# Substitutions in a minibinder for a Lactococcus prophage protein

The starting design is a 63-residue minibinder that lays its first strand alongside a strand of its target, a putative prophage protein from Lactococcus. All structures and effects described here are computed, with each design judged at its predicted interface, and none is measured.

Target sequence: MEMKQIPDYPNYAVTKDGRVWSYNRNKFIKLRVSKENSVIVNLSFEGIRFRRNVARLVFIAFKGYEPEIVRHKDNNPTNNCLKNLEGISKEEHLKRLGNASNFKNQKRRKMIKLNPETGGKEVVVYLISQLNTIVL

Starting design: SIEDLDVEIDVDDDYGGQNIYVKLKDKNGKVLAEVKQFISPYDDPIETARQIAKDLLEQYLNQ

The two are predicted to dock like this:
Amino acid sequence: MEMKQIPDYPNYAVTKDGRVWSYNRNKFIKLRVSKENSVIVNLSFEGIRFRRNVARLVFIAFKGYEPEIVRHKDNNPTNNCLKNLEGISKEEHLKRLGNASNFKNQKRRKMIKLNPETGGKEVVVYLISQLNTIVL
Amino acid sequence: SIEDLDVEIDVDDDYGGQNIYVKLKDKNGKVLAEVKQFISPYDDPIETARQIAKDLLEQYLNQ
Repeated sequence: MEMKQIPDYPNYAVTKDGRVWSYNRNKFIKLRVSKENSVIVNLSFEGIRFRRNVARLVFIAFKGYEPEIVRHKDNNPTNNCLKNLEGISKEEHLKRLGNASNFKNQKRRKMIKLNPETGGKEVVVYLISQLNTIVL
Repeated sequence: SIEDLDVEIDVDDDYGGQNIYVKLKDKNGKVLAEVKQFISPYDDPIETARQIAKDLLEQYLNQ
């Protein structure tokens, strides 16, 4: 599978399917799932430790530009295949959040009353949906 | 003493940008000072982190 060097991280490359290669270690390095369900990787460069979003690295390496937001088309944040990634503007992202918040009447059955805080280990579809009008 | 100080820099992706964490530590790993700063995707994280570290060290040594 084709690998591309990650811009600004010359010791590292990514694959189209979301794996990260280290040239110094000559292997694919371990990925982790963050509390927010994003796939992250630790990179070292210039004496700095970077915890980078893998979706973002795959997008930048293969698309060649810095997007404002990287979105997963299937809404699965662990699916970092290039074909599943889309660069969108901040404005488009806010619009999608607003559209999702339009489920607020339907979502009060789904989200707010039944989602005890569990420390961020779960995927919580918790939209900022006109909180001033929601009664707990 | 400067020789007994270590500067630790971490840059974490977050929603809409990155968080830069700079910690000044003694030789035993005790955190003497720290700064957290959020930057946009359009900012240079390496240059920004180095400037934060320089400023933090200067502030610490001048107290």

The binder's I9, V11 and D13 form backbone hydrogen bonds with target R49 and R51, while its acidic E8, D10, D12 and D13 make salt bridges along the target's R49, R51 and R52. From the binder's helix, P45 and I46 cover a hydrophobic target patch of F45, I48 and F50, and binder R50 pairs with target E46. In a binder loop, Y15 reaches target I69 and H93.

Each variant is made from, and compared with, the best design so far, called the parent.

## D14A

What happens when D14, on the binder's first strand, becomes alanine?

Prediction: Binding is predicted to strengthen, and D14A is carried forward. Neither residue holds a steady contact with the target. The binder settles differently, but no direct interaction explains the gain.

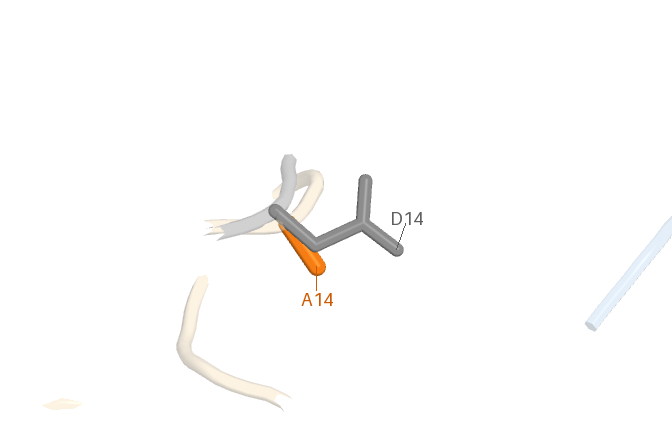
D14A, with no target residue near enough to draw; in the close-ups, old side chains are gray, new ones orange and target residues blue. Each close-up shows one of several predicted models, with close polar atoms joined by dashes; some don't hold up in repeat predictions, and the text doesn't count them.

## D12E

Does it matter if the first strand's D12 grows into glutamate?

Prediction: Predicted affinity is essentially unchanged, so the parent stays. Both acids lie against target R51 and form a salt bridge with it. The flexible arginine can probably accommodate either length.

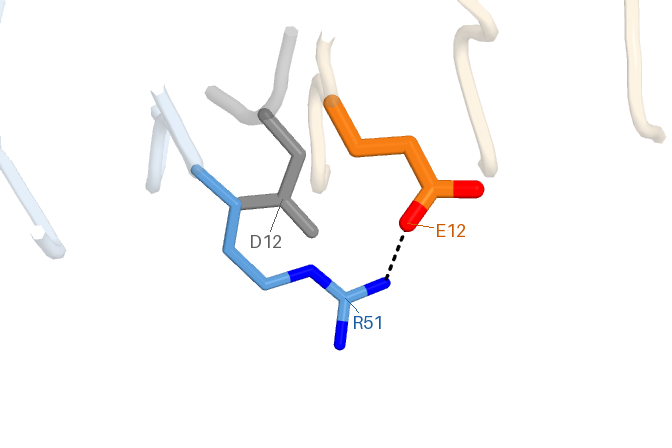
D12E beside target R51.

## Q18V

How does valine fare in place of Q18 on the second strand?

Prediction: Predicted affinity decreases sharply, and the variant is dropped. Glutamine only grazes target F50 and R52, yet with valine the binder has no reliable placement. Branching close to the backbone may fit poorly here, though such light contacts do not explain so large a loss.

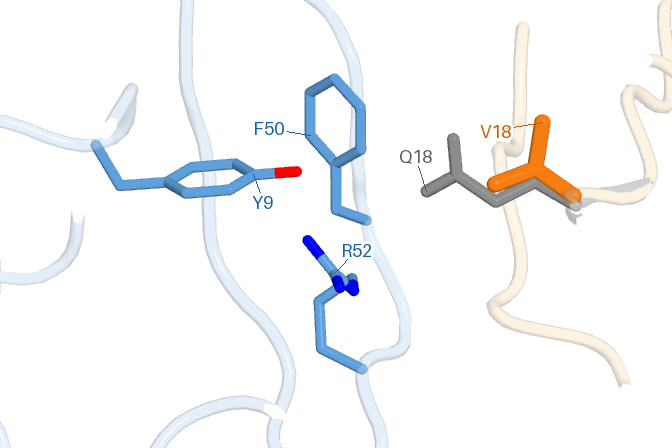
Q18V laid onto the parent's pose, near target Y9, F50 and R52.

## P45V

What if the binder's helix carries valine instead of P45?

Prediction: This is predicted to strengthen binding, and P45V joins the parent. Both residues rest against target F50, with the binder somewhat repositioned. Valine may fit the aromatic ring better, or its free backbone NH may suit the helix.

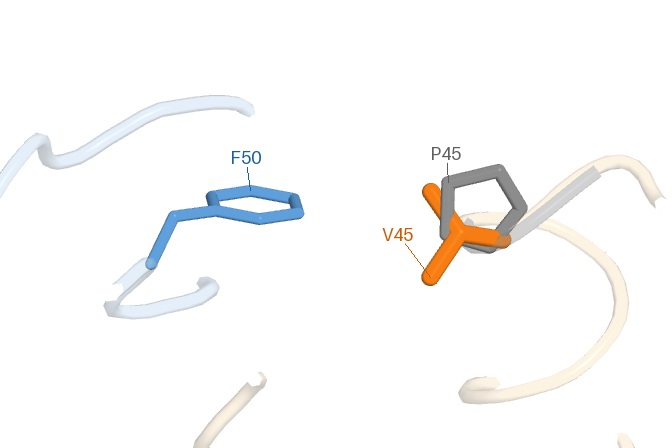
P45V against target F50.

## I9L+R50Y

What follows from leucine at first-strand position 9 and tyrosine at helix position 50?

Prediction: The pair is predicted to weaken binding greatly and is discarded. L9 retains isoleucine's contact with target I48 and its backbone bond to R49. Y50 still hydrogen-bonds to the backbone of target E46 and now touches I48, but cannot form arginine's salt bridge with E46. That lost charge pair is a plausible cause, although leucine's different shape may also matter.

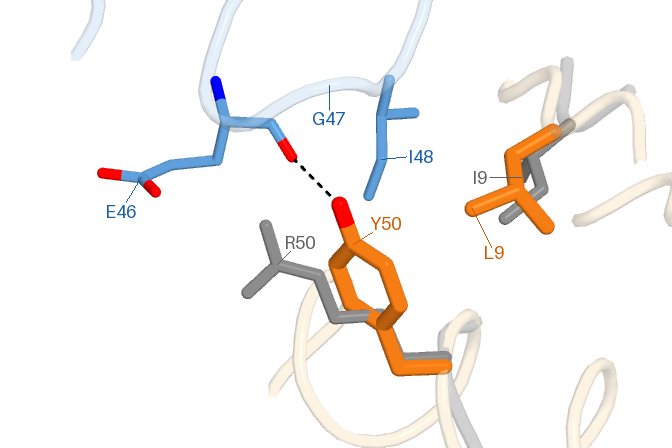
I9L+R50Y near target E46, G47 and I48.

## Y15E

What does exchanging the loop's Y15 for glutamate do?

Prediction: Predicted affinity decreases, so tyrosine stays. Its ring lies against target I69 and H93, whereas glutamate finds no lasting partner. The binder also moves, and its I46 loses contact with target F50. A charged side chain seems a poor replacement for the ring's broad surface.

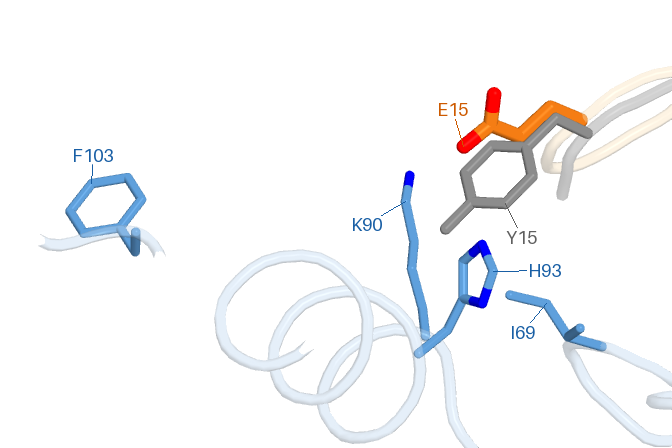
Y15E with target I69, K90, H93 and F103.

## I9E+P41K

How does the binder respond to glutamate at strand position 9 and lysine at loop position 41?

Prediction: A large drop in affinity is predicted, and neither substitution is kept. In the parent, I9 touches target I48 and bonds to the backbone of R49, while P41 has no steady contact. The variant cannot be placed with confidence. A charge beside hydrophobic I48 could be costly, but so could losing proline's rigidity.

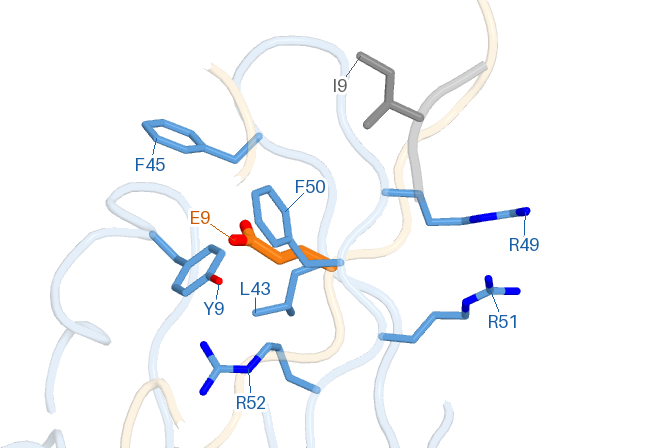
I9E laid onto the parent's pose, with target residues including F45, R49 and F50.

## I9F+V35I

What about larger hydrophobic residues, phenylalanine at position 9 and isoleucine at position 35 on the third strand?

Prediction: These are predicted to weaken binding severely, leaving the parent in place. No dependable binding arrangement emerges. V35 has no steady target contact, so suspicion falls on the bulky ring crowding target I48, where I9 sits. An effect of V35I on the binder's fold remains possible.

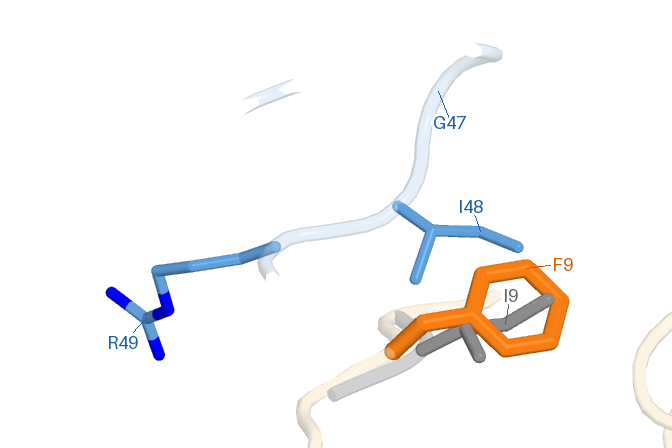
I9F laid onto the parent's pose, beside target G47, I48 and R49.

## E34K+F38Y

What comes of a charge reversal and an added hydroxyl on the third strand?

Prediction: Binding is predicted to weaken, and the variant is set aside. Neither position steadily touches the target before or after. The binder shifts and its I46 leaves target F50, so the effect is probably indirect.

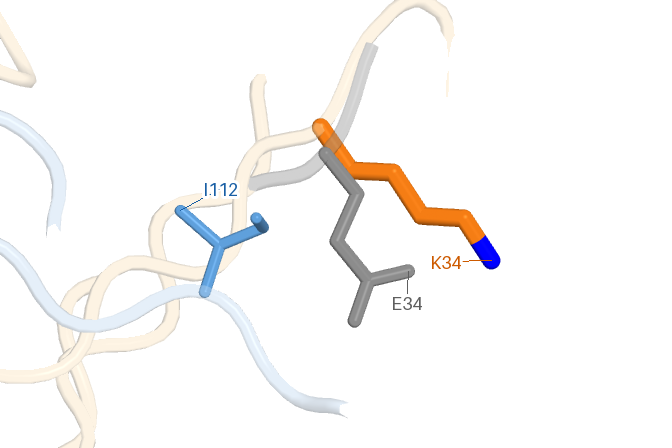
E34K with target I112.

## E8D+E47K

What if the first strand's E8 shortens to aspartate while the helix's E47 becomes lysine?

Prediction: Predicted affinity increases, and both substitutions enter the parent. By this stage E8 no longer holds its salt bridge to target R49, and neither position has a steady contact in parent or variant. The binder sits differently, but the contacts leave the gain unexplained.

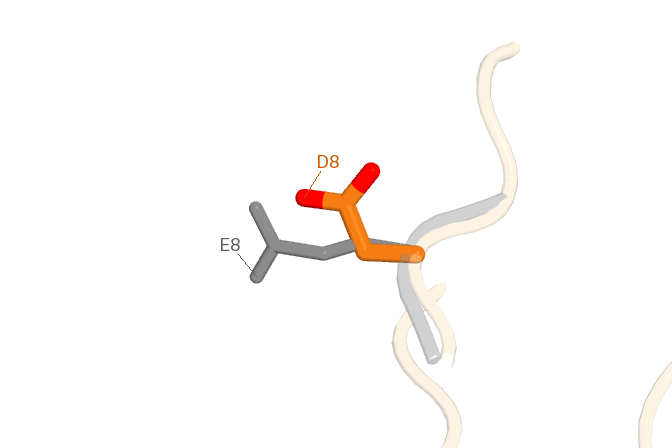
E8D, with no target residue close enough to draw.

## V11I+Q18N

How do isoleucine at position 11 and asparagine at position 18, on neighboring strands, affect binding?

Prediction: Predicted affinity falls steeply, and the pair is rejected. The parent's V11 bonds to the backbone of target R49 and R51 and leans on F50, while Q18 brushes target Y9, F50 and R52. The variant's placement is uncertain. Extra bulk at 11 might disturb the strand pairing, but the shorter side chain at 18 could also be responsible.

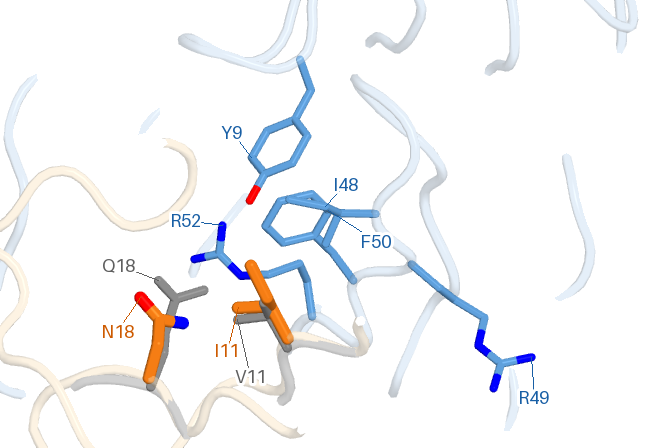
V11I+Q18N laid onto the parent's pose, near target Y9, I48, R49, F50 and R52.

## D10E+E34Q

What changes with a longer acid at first-strand position 10 and a neutral amide at third-strand position 34?

Prediction: Affinity is predicted to stay about level, and the parent stands. E10 preserves the salt bridge to target R49 and adds side-chain contact with R49 and R51, to no evident benefit. Position 34 still has no steady partner.

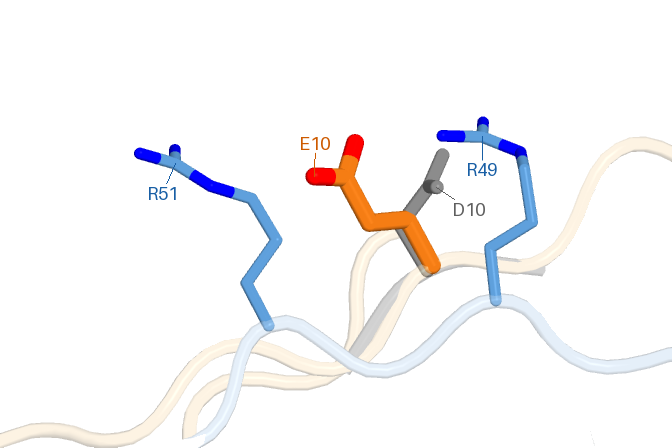
D10E beside target R49 and R51.

## G16M+I46L

What happens when the loop's G16 becomes methionine and the helix's I46 becomes leucine?

Prediction: Little changes in predicted affinity, so neither is adopted. Glycine only skims target E68, whereas methionine lies against E68, I69 and K90. Leucine keeps target F45 and E46 but gives up I48 and F50, and binder R50 loses its hydrogen bond to the E46 backbone. Gains and losses may cancel.

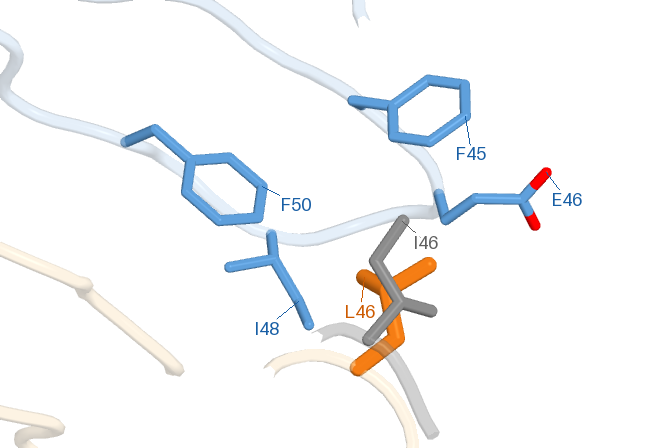
I46L with target F45, E46, I48 and F50.

## Q18L+Y42W

How does the binder fare with leucine at strand position 18 and tryptophan at loop position 42?

Prediction: The pair is predicted to strengthen binding and is carried forward. Leucine settles against target R52, which glutamine only brushed. Tryptophan turns tyrosine's faint contact with target E66 and E68 into firm packing and hydrogen-bonds to the E66 backbone. Binder Y15 also gains a hydrogen bond to target H93. Both new residues plausibly cover the nonpolar stems of charged side chains, but their contributions cannot be separated.

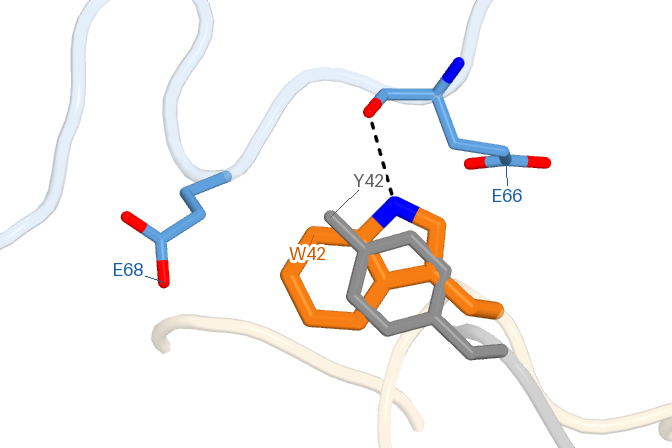
Y42W beside target E66 and E68.

## D13Q+P41N

What is the effect of amides at strand position 13 and loop position 41?

Prediction: Predicted affinity decreases greatly, and the parent is retained. D13 bonds to the backbones of target R51 and N53 and forms a salt bridge with R52; glutamine keeps none of this. N41 loses proline's slight contact with target R56, E66 and P67. As the binder moves, its V11 gains target I48, but D10 loses R51 and Y15 loses I69. Removing the aspartate anchor is the likelier cause, though it is not isolated.

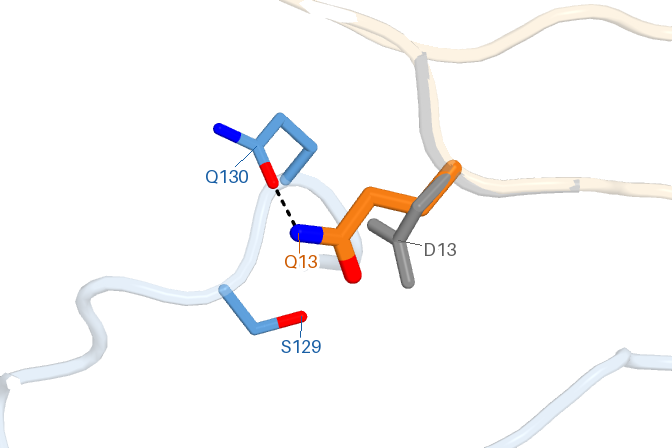
D13Q with target S129 and Q130.

## D10M+W42Y

What if strand position 10 becomes methionine and loop position 42 returns to tyrosine?

Prediction: Binding is predicted to remain much the same, and the parent continues. Methionine lies along target R49 and R51 without aspartate's salt bridges. Tyrosine touches target E66 but loses the hydrogen bond and E68. Binder Y15 also leaves target H93, and D13 packs less against N53. These losses cost surprisingly little, suggesting that neither the acid nor the tryptophan is essential.

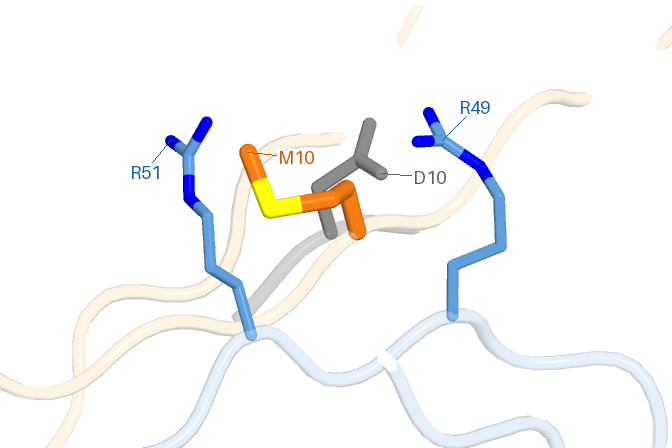
D10M beside target R49 and R51.

## D13L+Y15I

How do aliphatic side chains do in place of the strand's D13 and the loop's Y15?

Prediction: They are predicted to weaken binding drastically and are not kept. The variant has no trustworthy pose. Leucine cannot reproduce aspartate's salt bridge to target R52, and isoleucine lacks the ring and hydroxyl with which tyrosine covers target I69, K90, H93 and V135 and hydrogen-bonds to H93. Either loss could contribute.

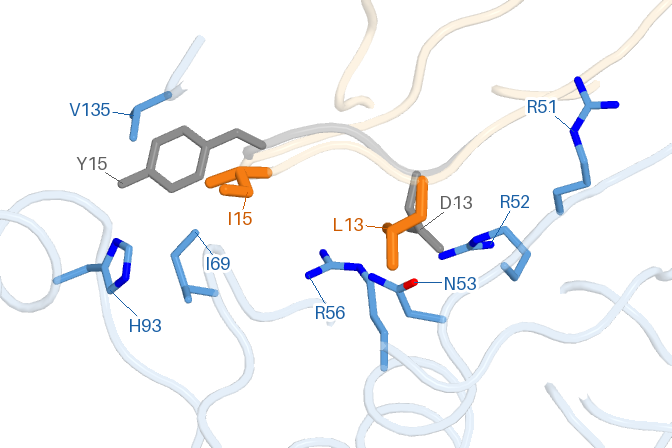
D13L+Y15I laid onto the parent's pose, with target residues including R52, N53, I69 and H93.

## The final design

The best design combines D14A, P45V, E8D+E47K and Q18L+Y42W. Its predicted affinity is far higher than the starting design's, and its interface is modelled with confidence. In this complex, binder D8 does form a salt bridge with target R49.

Final sequence: SIEDLDVDIDVDDAYGGLNIYVKLKDKNGKVLAEVKQFISPWDDVIKTARQIAKDLLEQYLNQ

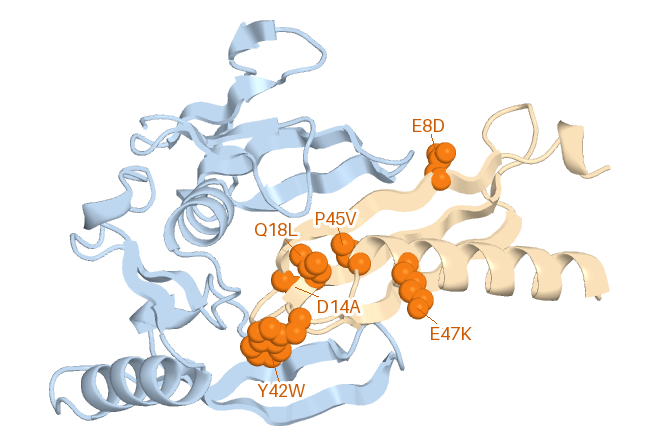
The whole final complex, with the target pale blue, the binder pale orange and side chains that differ from the start as orange spheres.

## What this target wants from a binder

The predictions favor a binder strand paired with the backbone of target R49 and R51, with I9 against target I48, V11 against F50 and D13 engaging R52 and N53. Acids at binder positions 8, 10 and 12 complement the target's arginines, although 12 accepts either acid and 10 appears to tolerate even methionine.

On the binder's helix, they favor valine at 45 and an aliphatic residue at 46 over the hydrophobic patch, with arginine at 50 facing target E46. Elsewhere, they favor tyrosine at 15 against target I69 and H93, and leucine at 18 together with an aromatic residue at 42, near target R52 and E66 respectively.

They disfavor glutamate at binder position 15 and valine at 18. Replacing the binder's I9, V11, D13 or R50 also looks risky, though each was changed only alongside another substitution.